The starting design was a 64-residue minibinder that laid two helices against its target, a bacterial Roadblock/LC7 domain-containing protein. Structures and binding outcomes here all came from computation, not from measurement.

Target sequence: MFKKILQPLVEETEGGVGAILIGYDGIPIDQYVKPEGGLNLGLVAVELVSALKEVKKAVVLLNLGGLEEVSLKTQSFHILVRTLDENYFVALAINDRGNLGKARYLLSRDRIKILEALS

Starting binder sequence: NEELKKFLKELFHFFHKLLRKLKKKEEEIGEDEEEKEIFERELRVLLRAKRAVMELYDEVEEQQ

From the binder's first helix, F12 rested against target M1, F2 and I29, while H16, L19, R20 and K23 gathered around target I27. K9 and H13 hydrogen bonded to the backbone at the target's C-terminal end. From the second helix, L47 and K50 met target P28, M54, Y57 and D58 surrounded target M1, and E61 formed a salt bridge with target K4. All mutations below were made in the binder.

What R20V/M54Y did to predicted binding was weaken it sharply relative to the starting design. R20 had formed a salt bridge with target D25 and leaned on I27, while M54 had fitted against target M1, F2, I29 and D30. Valine cannot pair with an acid, and tyrosine is bulkier and stiffer than methionine, so either could have been responsible. The variant could not be placed reliably on the target.

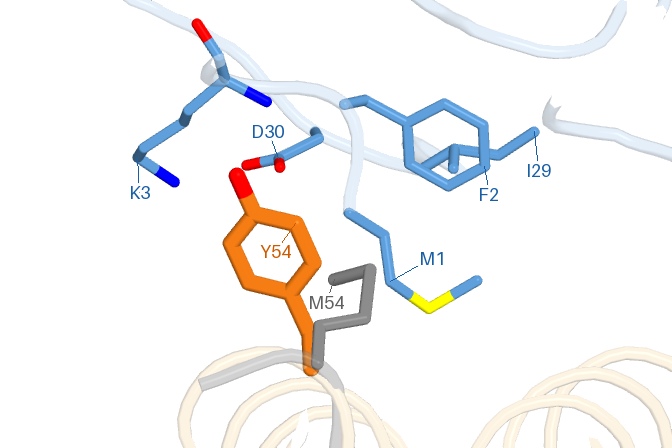
M54Y laid onto the earlier pose near target M1, F2, K3, I29 and D30, with the old side chain gray, the new one orange and target residues blue. In every panel, a dashed line is a polar contact in that particular model; the text counts only contacts that most of the models share.

What K9R/F12L produced in the model was much weaker binding, with no dependable pose. K9 had touched target M1 and hydrogen bonded to the backbone of A117 and S119. Arginine kept its charge but changed its shape, and leucine offered less surface than F12 to target M1, F2 and I29. The two effects could not be separated.

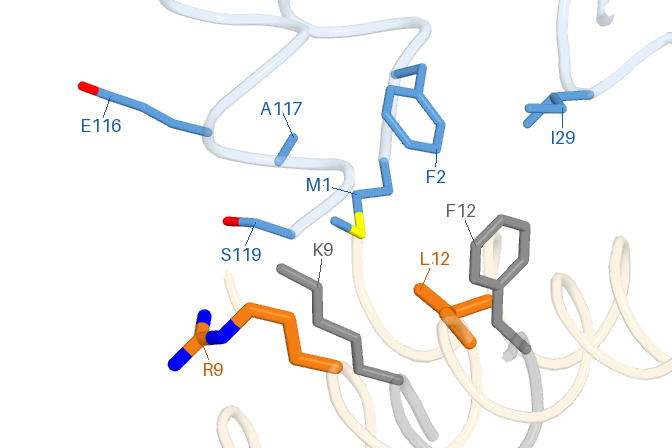
K9R/F12L with target M1, F2, I29, E116, A117 and S119.

For Y57I/D58F, the predicted call was greatly reduced binding. Y57 had lain against target M1, and D58 had hydrogen bonded to that residue's backbone. The variant gave up both the tyrosine ring and the polar aspartate, which may explain why its position on the target became uncertain.

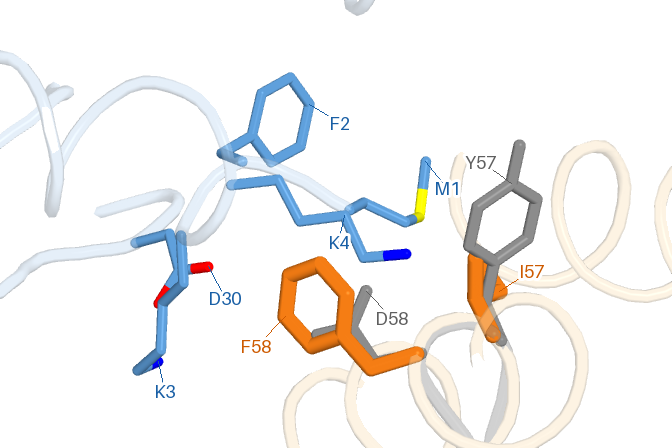
Y57I/D58F laid onto the earlier pose near target M1, F2, K3, K4 and D30.

The computed outcome for F12D, still measured against the starting design, was a large loss. This mutation alone left the binder without a credible pose. Target M1, F2 and I29 form a hydrophobic patch, and a short, charged aspartate probably could neither cover it nor tolerate being shielded from water there.

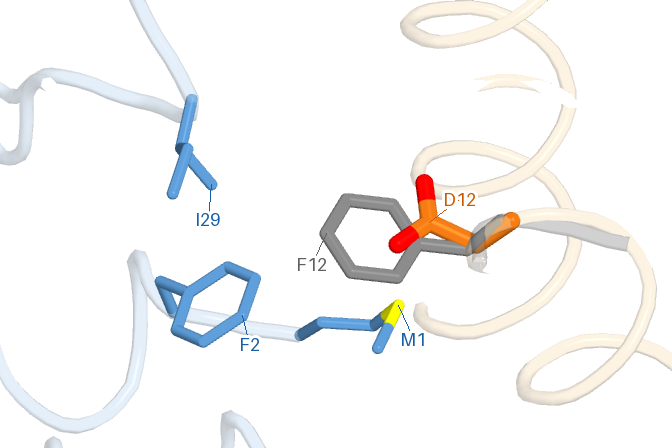
F12D laid onto the earlier pose near target M1, F2 and I29.

What K50R did to modelled binding was strengthen it. Arginine preserved the lysine's hydrogen bond to the backbone of target P28 and also reached I29. Its longer, flat-ended side chain plausibly provided enough extra surface to outweigh the contacts that faded elsewhere, binder H16 with target I27 and binder L47 with target P28. This variant became the best design so far.

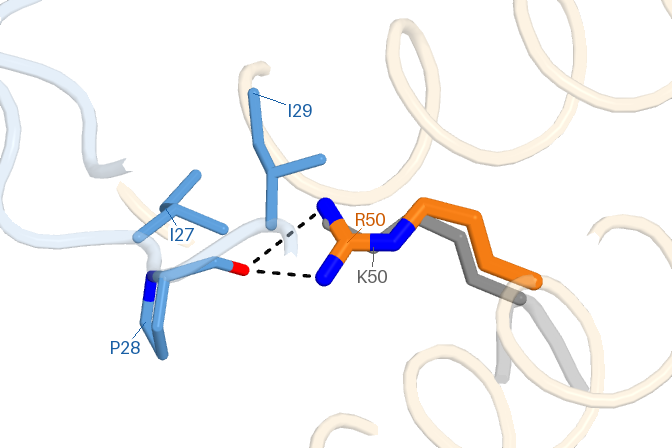
K50R with target I27, P28 and I29.

R50F/Y57M produced far weaker predicted binding than the K50R design, and no trustworthy pose. Phenylalanine could not donate the hydrogen bond that R50 had made to the backbone of target P28, and methionine replaced the ring beside target M1. Either change might have unseated the second helix.

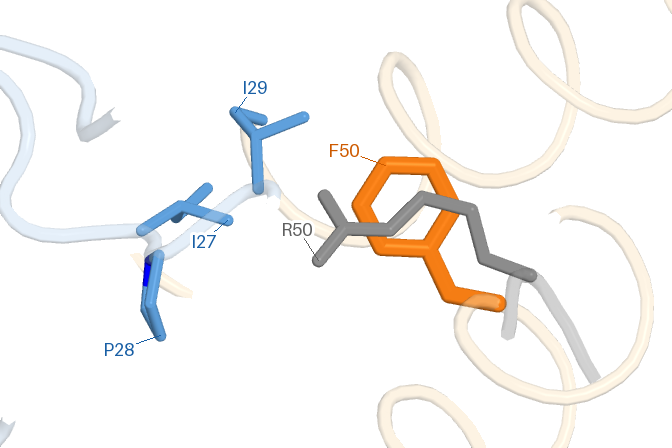
R50F with target I27, P28 and I29.

For E33K, the prediction was essentially no effect on binding. Neither side chain at this second-helix position kept in touch with the target, which likely explains why reversing the charge mattered so little. The mutation was not retained.

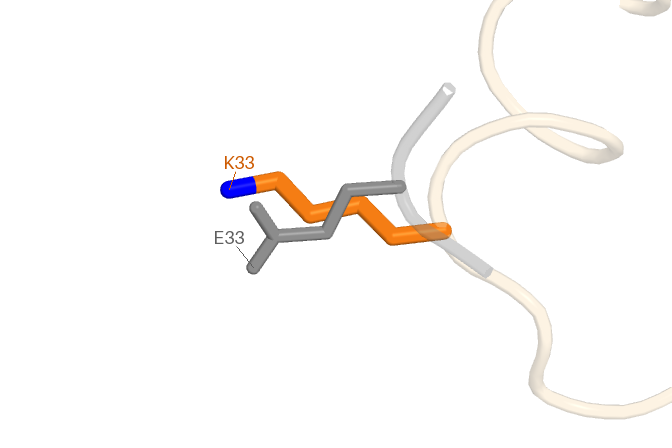
E33K, with no target residue near enough to be drawn.

Compared with the best design so far, F12A/Y57F came out as a heavy computed loss. Alanine removed the ring that had covered target M1, F2 and I29, whereas Y57F, beside target M1, removed only a hydroxyl. No convincing pose emerged. Given the F12D result, position 12 was the likelier cause, although Y57F was never tried alone.

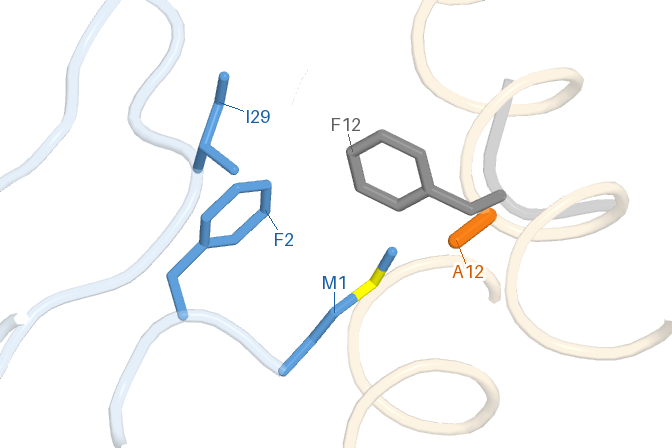
F12A with target M1, F2 and I29.

What L47F/E62D did to predicted binding was improve it. L47 had by now only grazed target I27 and P28, and the larger phenylalanine settled against both. D62 formed a salt bridge with target K4, where E62 had made no lasting contact. Binder R50 also gained a hydrogen bond to the backbone of target I29, and binder D58 came up against target K4. Better nonpolar coverage and charge pairing may each have helped, and both mutations were carried forward.

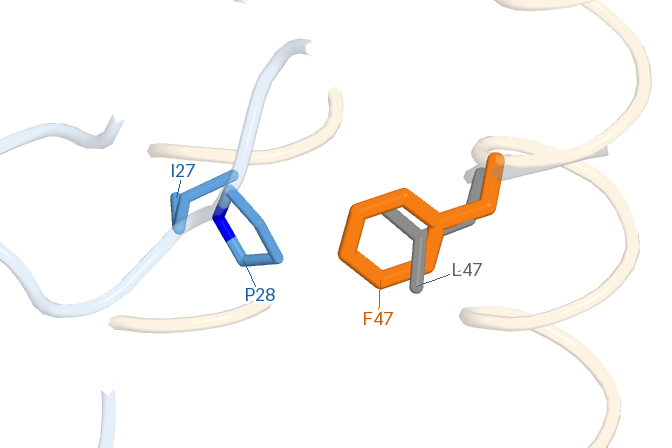
L47F with target I27 and P28.

What L43M/R51Q produced was tighter modelled binding than the best design so far. Position 43 stayed clear of the target before and after, but Q51 hydrogen bonded to the backbone of target I29, which R51 had not engaged. An amide suits exposed backbone, making this a plausible source of the gain, though it was not isolated. Binder L19 picked up contact with target I27 and binder M54 with D30, while binder F47 lost I27 and binder D58 lost K4. Both mutations were kept.

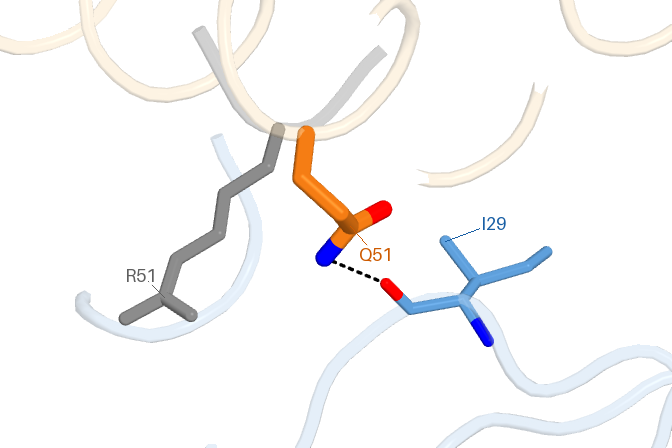
R51Q with target I29.

For R44D/A49K, the predicted call was little or no change in binding. These second-helix positions made no persistent contact with the target in either form, so their altered charges apparently had nothing to act on. Neither mutation was adopted.

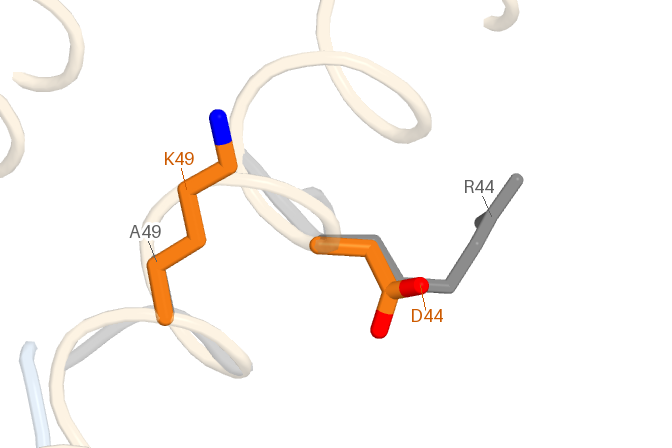
R44D/A49K, with no target residue close enough to appear.

The computed result for H16M/Q51W, against the best design so far, was a loss. Methionine still touched target I29 and Y88 but lacked the histidine's hydrogen bond to Y88, and tryptophan gave up the glutamine's bond to the I29 backbone without finding a replacement. Binder M54 also slipped off target I29. Binder R20 gained a hydrogen bond to target Y88 and binder F47 regained I27, but these apparently did not compensate.

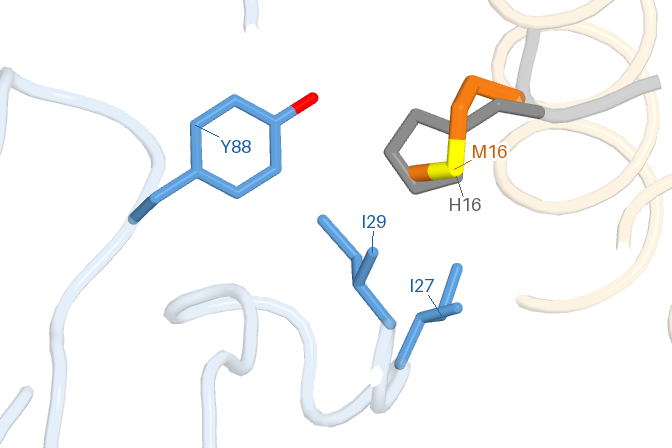
H16M with target I27, I29 and Y88.

What R20D/D58V did to predicted binding was weaken it severely, leaving the pose unresolved. In the best design so far, R20 paired with target D25, lay along I27 and hydrogen bonded to N87. Aspartate there would be expected to repel D25, while valine could not reproduce the hydrogen bond from D58 to the backbone of target M1. Both positions had figured in earlier large losses, but always alongside another mutation.

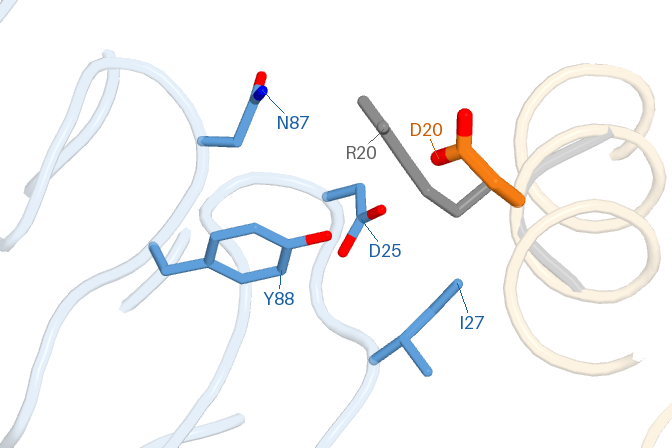
R20D laid onto the earlier pose near target D25, I27, N87 and Y88.

F12Q/E61K yielded much weaker computed binding, and no reliable placement. Glutamine put a polar group where F12 had met target M1, F2 and I29, and lysine turned the salt bridge with target K4 into a likely repulsion. The result fitted a need for phenylalanine at position 12, but the charge reversal could also have contributed.

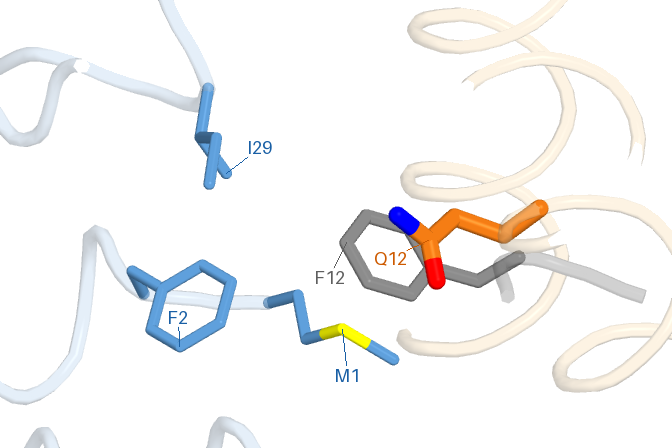
F12Q with target M1, F2 and I29.

For F47W/E61P, the prediction was reduced binding. Tryptophan touched target P28 just as phenylalanine had, adding no new partner. Proline lost the salt bridge to target K4 and may have distorted the end of the helix, since binder D62 lost its own bridge to K4. Binder Q51 also let go of the target I29 backbone. The share of each mutation remained unknown.

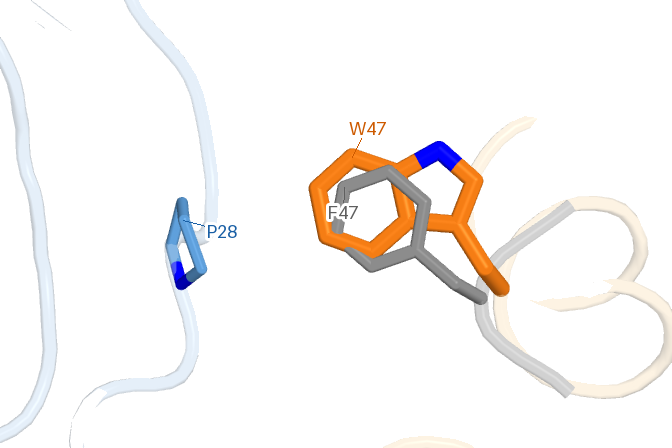
F47W with target P28.

The modelled outcome for E37A, with the best design so far as the comparison, was a wash. Neither glutamate nor alanine engaged the target from this part of the second helix, so there was apparently nothing to gain or lose, and E37 stayed.

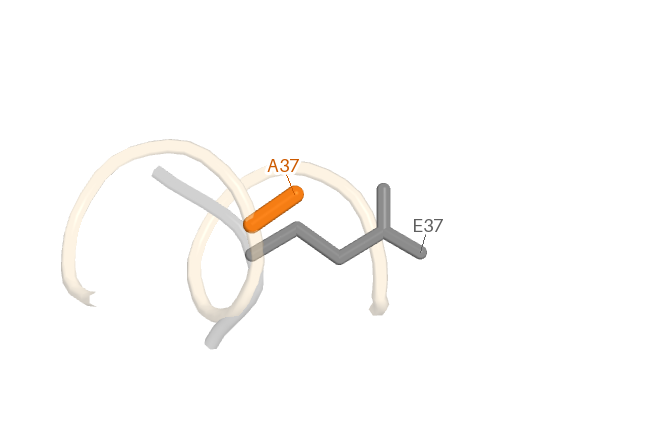
E37A, with no target residue within drawing range.

The best design overall carried L43M/L47F/K50R/R51Q/E62D. It had a confidently modelled interface and was predicted to bind far better than the starting design.

Final binder sequence: NEELKKFLKELFHFFHKLLRKLKKKEEEIGEDEEEKEIFEREMRVLFRARQAVMELYDEVEDQQ

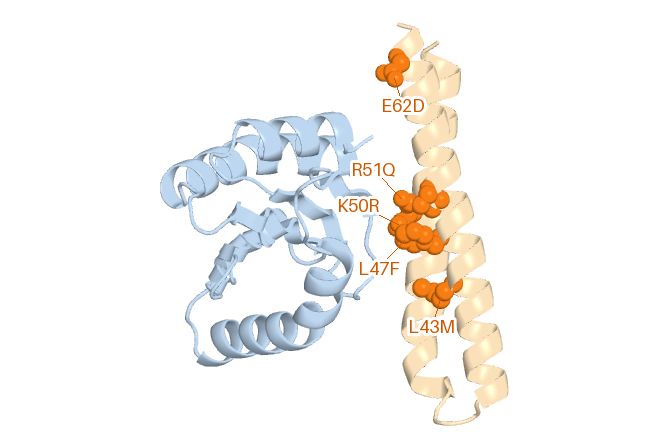
The final complex, with the target pale blue, the binder pale orange and the side chains that differ from the start as orange spheres.

The predictions favored a binder that covered the hydrophobic patch of target M1, F2 and I29, using F12 with M54 and Y57 alongside. Every variant that replaced F12 fared far worse, although only aspartate was tested alone. Around this patch, they favored side chains able to hydrogen bond: R50 and Q51 to the backbone of target P28 and I29, H16 to target Y88, and D58 to the backbone of target M1. The best design also set F47 against target P28 and matched the target's charges, with R20 facing D25 and E61 and D62 facing K4. Apart from F12 and R50, these preferences rested on paired mutations or on contacts alone.

The predictions argued against a small or polar residue at binder position 12, like charges opposite target D25 or K4, proline at 61, and trading hydrogen-bonding side chains for hydrophobic ones. The changes tried at binder positions 33, 37, 44 and 49, away from the interface, left predicted binding about where it was.